# Mutating a three-helix minibinder against a TlpA family disulfide reductase

The starting design was a 72-residue minibinder with three helices laid against a TlpA family protein disulfide reductase from Burkholderiales. All structures and binding outcomes here were computed, not measured.

Target sequence: MSESRRRLLQAGLGSLLLPAGPQVQAAPATPPRPEPLARGERVHWPQQPLALLDGSLLDLQALRDQAVVLVFWASYCPFCRRHNPNVQALHRAAAGKPLRVLTASFDRPEAARAYLRQNQYDFPVTLEAKRLAPLFSTRDVLPLTVVVDRGGRLREVIPGEMFAEDVAELIRHADRPA

Starting binder: MTEEQKEYLELFKKYEKLYNRREKEARERPGSKSLKALKKELKELKEELAEKQKDEEFREEVNKIYKEVEKE

The predicted pose of the binder on its target:
Amino acid sequence: MSESRRRLLQAGLGSLLLPAGPQVQAAPATPPRPEPLARGERVHWPQQPLALLDGSLLDLQALRDQAVVLVFWASYCPFCRRHNPNVQALHRAAAGKPLRVLTASFDRPEAARAYLRQNQYDFPVTLEAKRLAPLFSTRDVLPLTVVVDRGGRLREVIPGEMFAEDVAELIRHADRPA
Amino acid sequence: MTEEQKEYLELFKKYEKLYNRREKEARERPGSKSLKALKKELKELKEELAEKQKDEEFREEVNKIYKEVEKE
């Protein structure tokens, strides 16, 4: 049980209160929603390696002493289209440093491949955005930028478009040892 | 178009105008107080936009509508 349970996301219903009559409270309306990680908590990546769009596998569980900048996007999202050149620049700047750019697209494979080709992006892409996004946010906002530090702890969850200079500054997480 | 979609698209247009103004200010007067004020206002509008994005389907629908309106 997470120590950081948020009261606002309680799935259970309040008490069933009826005067003198039977309780008229339906069974709990929805199953409990997973609570996203809080800043500072250790990220527990999926055990199986992520399939990337280029056919390779990425084992996030095996990463050691590498920060991860994870960006969620979709090709139909105008904020993402404007944001992604900055993500590409960060990916290039991270070469040889202990920071890895990873992205997760909500697109179907064909749309994601076409988008990458049209824009000549070579940042890594997984199509498992629906599985990954709930780990970090209950909000369905794109783009979403998640930063995990070199020790595997969640440092940033940034909903919506970031300015170019703020994306570039994420490189600083390469300089903070575990 | 639903009323929620209309509200979202009006806010989106307001955000885009302010974003473009911020981009110009950043080029011409980096570090200015007016740039800091623009960034703060954009952050607030971004939060409003985020609150109106209910799910993936809503997001896809408004983006399609926005593309059609933008052509006009």

On binder helix 1, Phe12 and Tyr15 covered target Phe79, Glu16 paired with target Arg82, and Tyr19 lay across target Arg82, Glu161 and Phe163. Helix 2 ran from target Phe163 past the Pro159–Glu161 stretch to Arg139 and Val141. Helix 3 met target Asp140 through Arg59 and target Tyr76 through Asn63. Each step was compared with the current lead, initially this design.

## Step 1: K39L + Q53E

K39L + Q53E rendered the binder far less potent in the prediction. On helix 2, Lys39 had rested against target Phe163, while Gln53 had grazed target Asp140, Val141 and Leu142. The variant could not be placed reliably. A new carboxylate near target Asp140 may have been unwelcome, but either mutation could have been responsible.

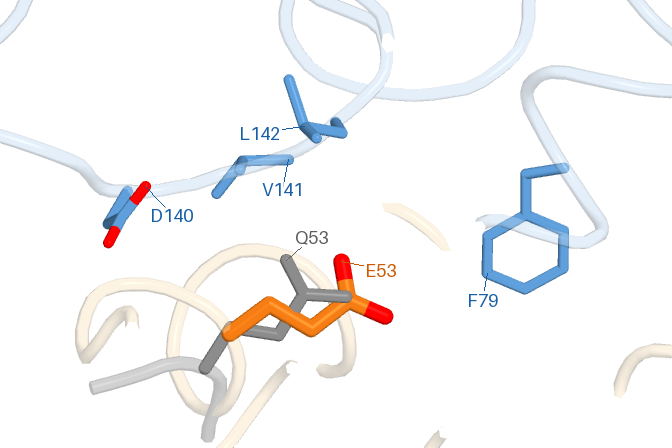
Q53E overlaid on the earlier pose near target Phe79, Asp140, Val141 and Leu142, with the old side chain gray, the new one orange and target residues blue. In every panel, a dashed line is a polar contact in that particular model; the discussion ignores those that don't recur across predictions.

## Step 2: F12Y + A50E

With F12Y + A50E in place, the binder was predicted to underperform the current lead. Tyr12 kept the phenylalanine's contacts with target Pro78 and Phe79. Ala50 had sat against target Val141, whereas Glu50 only brushed target Pro159 and Gly160. The pose moved, breaking salt bridges from binder Glu47 to target Arg139 and binder Glu56 to target Lys130. Putting a charge against a nonpolar patch seemed the likelier problem.

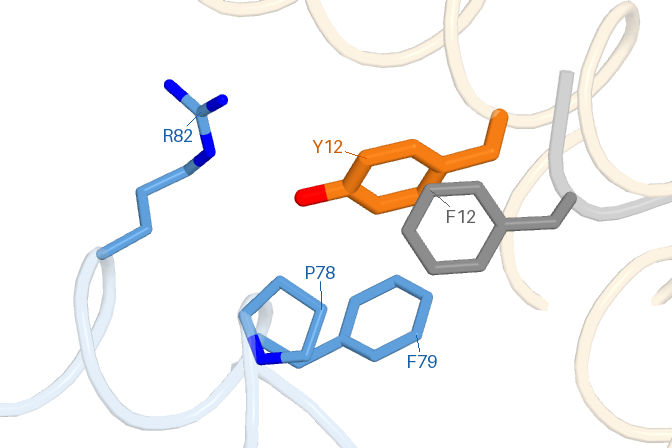
F12Y beside target Pro78, Phe79 and Arg82.

## Step 3: Y19N + Q53R

The Y19N + Q53R variant was computed to be strongly detrimental. No dependable pose emerged. Asparagine is too short to span what Tyr19 had covered, including its hydrogen bond to target Glu161, although the bulky, charged Arg53 could also have contributed.

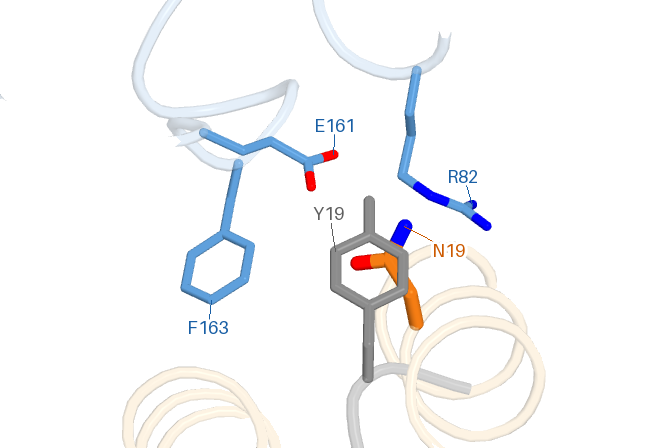
Y19N with target Arg82, Glu161 and Phe163.

## Step 4: L49E + K54E

In the L49E + K54E variant, predicted recognition of the target was much poorer. On helix 2, Leu49 had leaned on target Phe79, and Lys54 had just reached target Asp140. The binding mode became uncertain, plausibly because one glutamate faced an aromatic ring and the other an acid.

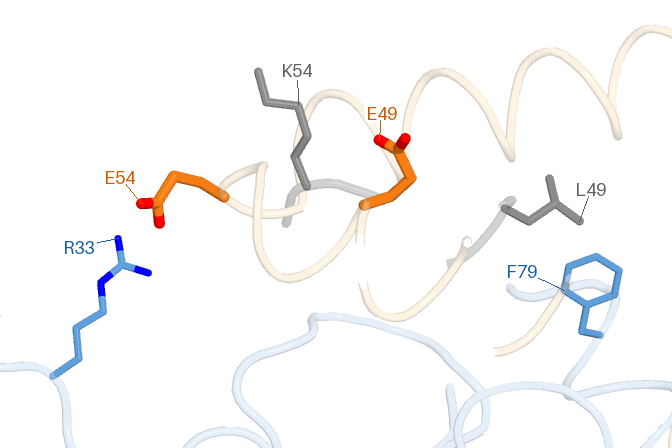
L49E + K54E overlaid on the earlier pose, with target Arg33 and Phe79.

## Step 5: F12Y + E70L

For F12Y + E70L, the computed verdict was improved binding. Tyr12 again covered target Pro78 and Phe79. On helix 3, Glu70 had made no consistent contact, but Leu70 settled against target Tyr76 and Arg81, whose ring and aliphatic stem suit a leucine. Binder Tyr15 gained a hydrogen bond to target Glu161, while binder Glu56 lost its salt bridge and binder Arg59 its backbone hydrogen bond to the target.

The added nonpolar contact probably helped, and this result pointed to A50E as the liability in step 2. Both mutations were carried forward.

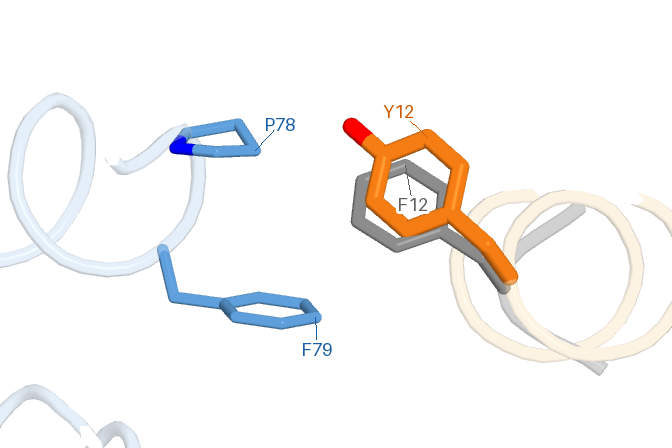
F12Y against target Pro78 and Phe79.

## Step 6: E47Q + E51W

E47Q + E51W left the binder less potent in the model. Gln47 could not keep the glutamate's salt bridge to target Arg139, and Trp51 found no stable partner where Glu51 had skimmed that arginine. The binder shifted, losing Tyr19's hydrogen bond to target Glu161 and Arg59's hold on target Asp140. Removing acids beside an arginine apparently brought nothing in return.

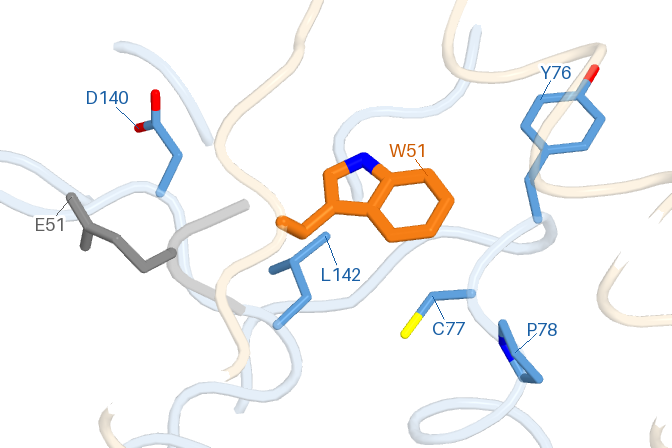
E51W, with the old binder overlaid on the new pose, and target Tyr76, Cys77, Pro78, Asp140 and Leu142.

## Step 7: Y12D + L70M

Carrying Y12D + L70M, the binder was expected to fall far short of the current lead. It had no trustworthy pose. Methionine is a fairly conservative replacement for the leucine at target Tyr76 and Arg81, so suspicion fell more on Asp12, which put a small charged group where a ring had covered target Pro78 and Phe79.

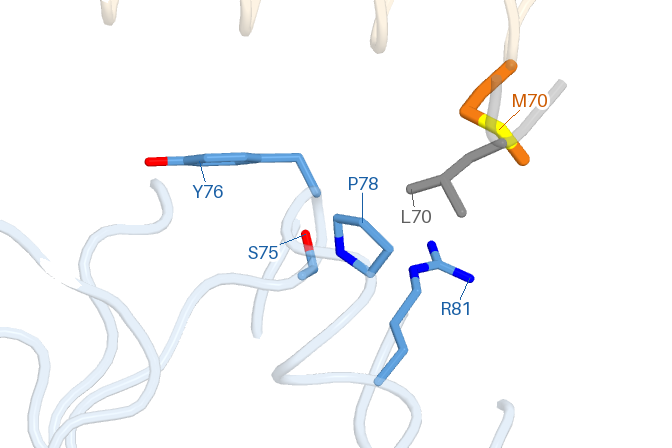
L70M overlaid on the earlier pose near target Ser75, Tyr76, Pro78 and Arg81.

## Step 8: E23R + E51D

The calculation judged E23R + E51D detrimental. Asp51 turned a glancing contact with target Arg139 into a salt bridge. On helix 1, Glu23 had brushed target Phe163, whereas Arg23 brushed target Arg82. Repulsion between the arginines was possible, but the contacts did not clearly explain the decline.

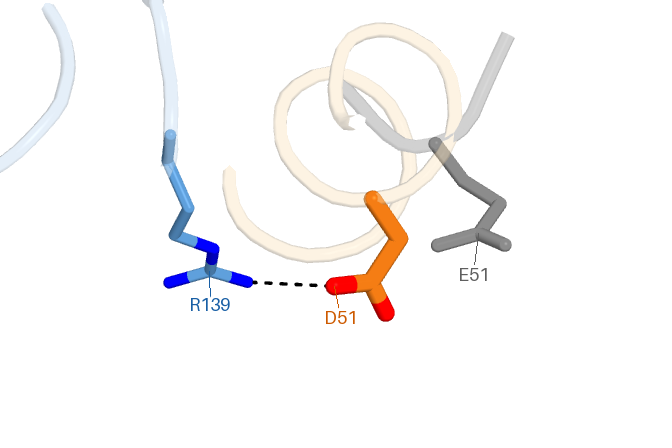
E51D beside target Arg139.

## Step 9: R22Y + K46L

Modelled recognition of the target was better in the R22Y + K46L variant. Tyr22 stayed on target Phe163 but gave up the arginine's salt bridge to target Glu165. Lys46 had touched target Gly160 and hydrogen-bonded to the Glu161 backbone; Leu46 nestled against both residues and target Phe79. As the pose adjusted, binder Lys43 reached target Phe163 and binder Tyr19 lost its hydrogen bond to target Glu161.

Nonpolar coverage seemed to outweigh the lost polar bonds, though neither mutation could be credited alone. The pair joined the current lead.

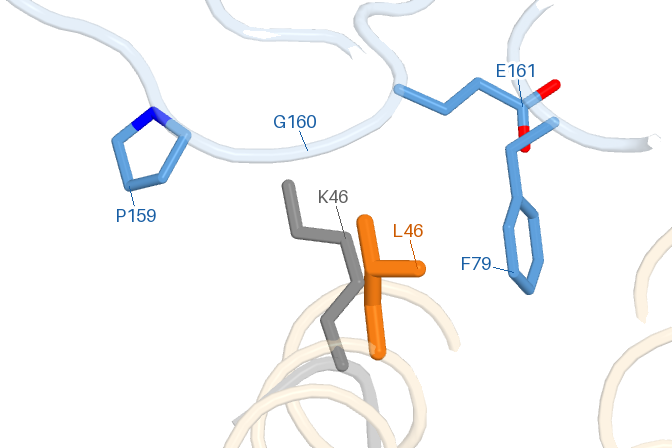
K46L with target Phe79, Pro159, Gly160 and Glu161.

## Step 10: L46D + Q53F

The predicted verdict on L46D + Q53F was greatly worsened binding. The complex was no longer well defined. Asp46 replaced a nonpolar contact with a short acid near target Glu161, likely a poor match. Phe53 also added bulk where glutamine had only skirted target Asp140.

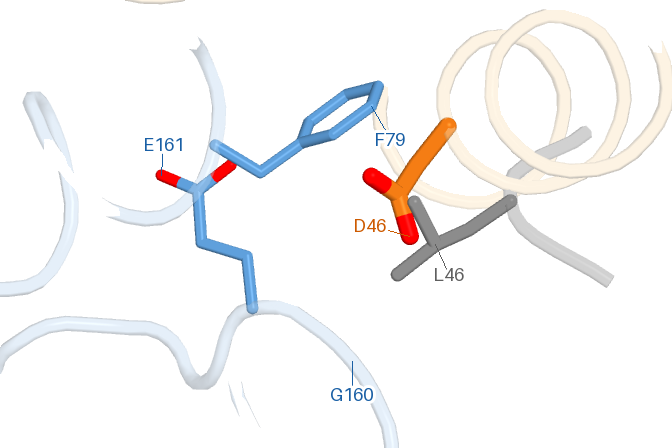
L46D near target Phe79, Gly160 and Glu161.

## Step 11: Y19N + K43M

Y19N + K43M sharply reduced the binder's computed potency. Tyr19 had been lying against target Arg82 and Lys43 against target Phe163, and the variant found no convincing placement. Asn19 had now accompanied this result with different partners, which suggested that the tyrosine mattered.

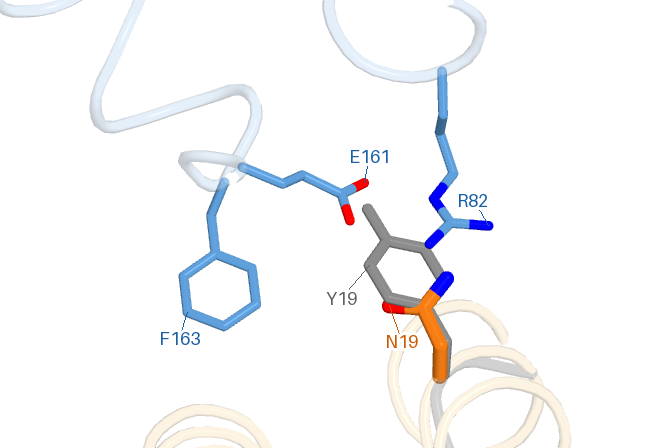
Y19N overlaid on the earlier pose, with target Arg82, Glu161 and Phe163.

## Step 12: A50L + N63D

With A50L + N63D, the binder outperformed the current lead in the prediction. Leu50 extended alanine's contact with target Val141 to Pro159 and Gly160, and its backbone hydrogen-bonded to target Arg139. Asp63 stayed against target Tyr76 and added a hydrogen bond, for which a carboxylate is a good acceptor.

The pose shifted, taking binder Leu46 and Leu49 off target Phe79 and separating binder Glu47 from target Arg139. Leucine appeared to fill the patch that glutamate had not suited, though Asp63 may have shared the credit. Both mutations were kept.

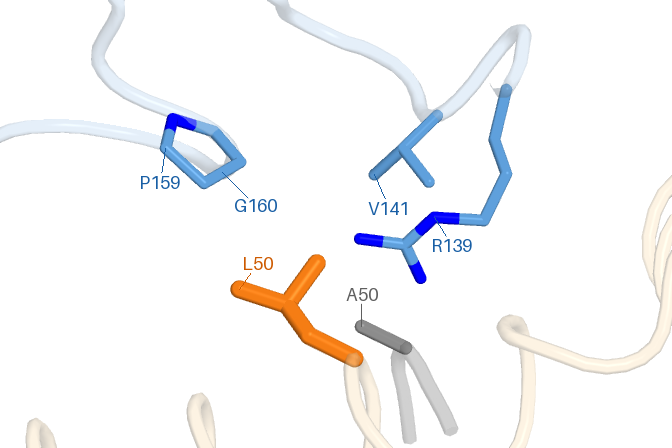
A50L among target Arg139, Val141, Pro159 and Gly160.

## Step 13: Y19H + Q53M

Y19H + Q53M came out as strongly detrimental to modelled binding. His19 kept the contact with target Arg82 and hydrogen-bonded to both it and target Glu161, while Met53 remained peripheral, near target Val141. Binder Leu49 regained target Phe79, but binder Tyr66 left target Cys77 and binder Lys54 came close to the like-charged target Arg139. Those changes did not obviously account for so large a drop.

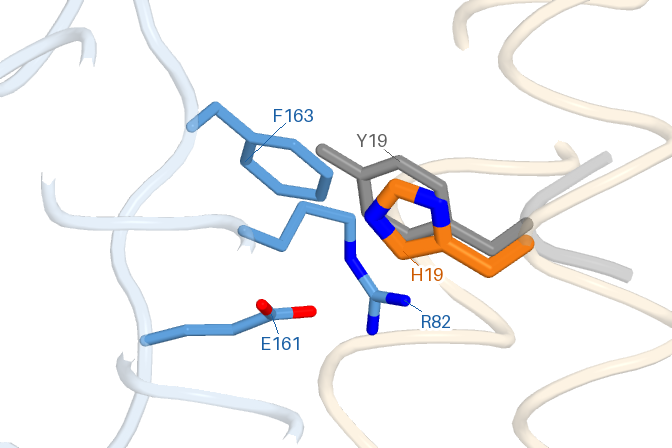
Y19H with target Arg82, Glu161 and Phe163.

## Step 14: Y12M + R59D

The Y12M + R59D variant was predicted to recognize the target far more poorly. Met12 held target Pro78 but not Phe79. Arg59 had lain against target Asp140 and hydrogen-bonded to its backbone; Asp59 touched target Tyr76 instead. Binder Asp63 lost its hydrogen bond to that tyrosine, binder Lys67 left it, and binder Tyr66 left target Phe79. Binder Leu49 returned to that ring, apparently too little to offset the losses on helices 1 and 3.

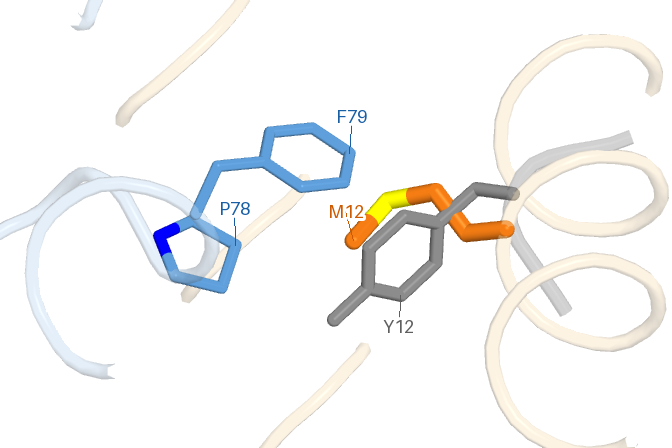
Y12M beside target Pro78 and Phe79.

## Step 15: Y15R + E60K

Computed binding held about steady with Y15R + E60K. Tyr15 had contacted target Phe79 and hydrogen-bonded to target Glu161. Arg15 formed a salt bridge with that glutamate but sat near target Arg82, so gains and costs may have cancelled. Binder position 60 had no lasting contact in either form. Binder Leu49 regained target Phe79, and binder Leu50 slipped off target Gly160. The current lead was unchanged.

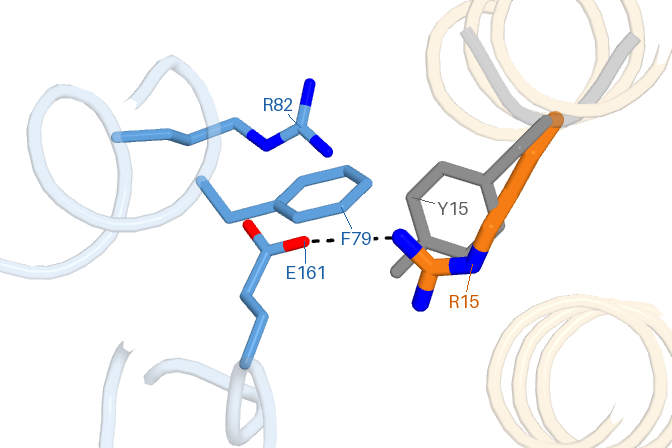
Y15R with target Phe79, Arg82 and Glu161.

## Step 16: E23K + L46V

E23K + L46V made the binder much less potent by prediction. No reliable pose remained. Glu23 had lacked a regular partner, while Leu46 had touched target Gly160. Valine is shorter and less favorable in a helix than leucine or the original lysine, so position 46 may have needed reach. A cost from Lys23 could not be excluded.

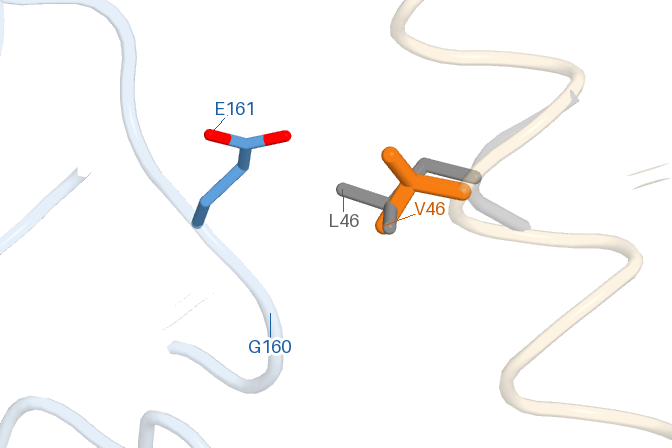
L46V overlaid on the earlier pose beside target Gly160 and Glu161.

## Step 17: R59V + D63L

With R59V + D63L in place, the modelled binder trailed the current lead by a wide margin. Val59 lost the arginine's grip on target Asp140, and Leu63 touched target Tyr76 without a hydrogen bond. Binder Lys67 left that tyrosine, and binder Glu16 lost its salt bridge to target Arg82. New contacts from binder Tyr12, Tyr19 and Leu46 did not compensate, suggesting that helix 3 relied on its polar anchors.

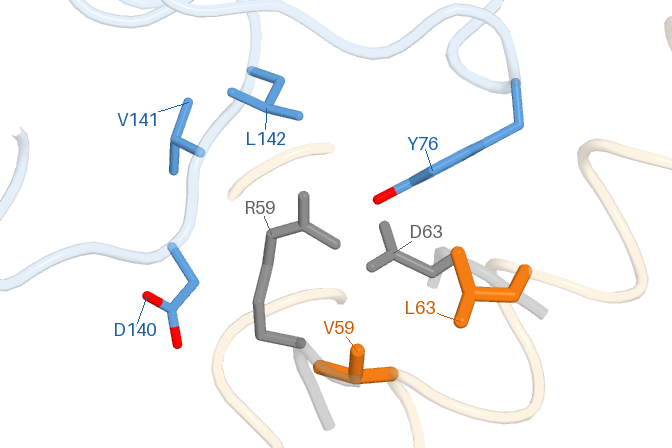
R59V + D63L near target Tyr76, Asp140, Val141 and Leu142.

## Step 18: K54D + K67I

The K54D + K67I variant was roughly inconsequential for predicted binding. Lys54 had rested on target Arg139. Asp54 added a salt bridge there, a contact with target Val141 and a hydrogen bond to the target Asp140 backbone, but also approached that residue's negative charge. Ile67 exchanged lysine's contact with target Tyr76 for Pro78 and Arg81.

Binder Tyr12 and Tyr19 gained contacts, while binder Glu16 lost its salt bridge and binder Asp63 its hydrogen bond. The trades seemed to balance, and neither mutation was kept.

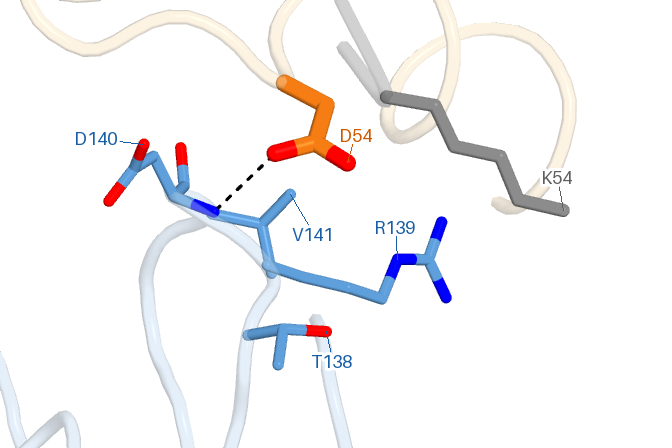
K54D with target Thr138, Arg139, Asp140 and Val141.

## What this target wants from a binder

The best design came from step 12 and carried F12Y + R22Y + K46L + A50L + N63D + E70L. It was predicted to bind far better than the start, with a confidently modelled interface.

Final binder: MTEEQKEYLELYKKYEKLYNRYEKEARERPGSKSLKALKKELKELLEELLEKQKDEEFREEVDKIYKEVLKE

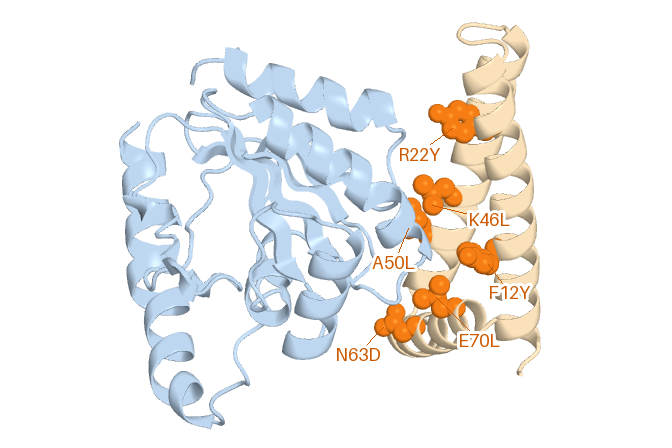
The final complex, with the target pale blue, the binder pale orange and side chains that differ from the start as orange spheres.

Because mutations came in pairs, single-position preferences remain inferences. On helix 1, the predictions favor an aromatic at position 12 over target Pro78 and Phe79, Tyr19 against target Arg82, and Tyr22 on target Phe163. They favor leucines at binder positions 46 and 50 across target Gly160, Pro159 and Val141, and at position 70 against target Tyr76 and Arg81. Helix 3 also appears to need polar anchors: Arg59 at target Asp140 and a hydrogen-bond acceptor such as Asp63 at target Tyr76. Binder positions 15, 54, 60 and 67 look more forgiving.

The predictions disfavor acids at binder positions 12, 46, 49 and 50, and shorter side chains at 19, 46 and 59. Every variant that replaced binder Gln53 also fared much worse, though always alongside another suspect mutation. Extra salt bridges did not guarantee a predicted gain, whereas every improvement placed a leucine against the target.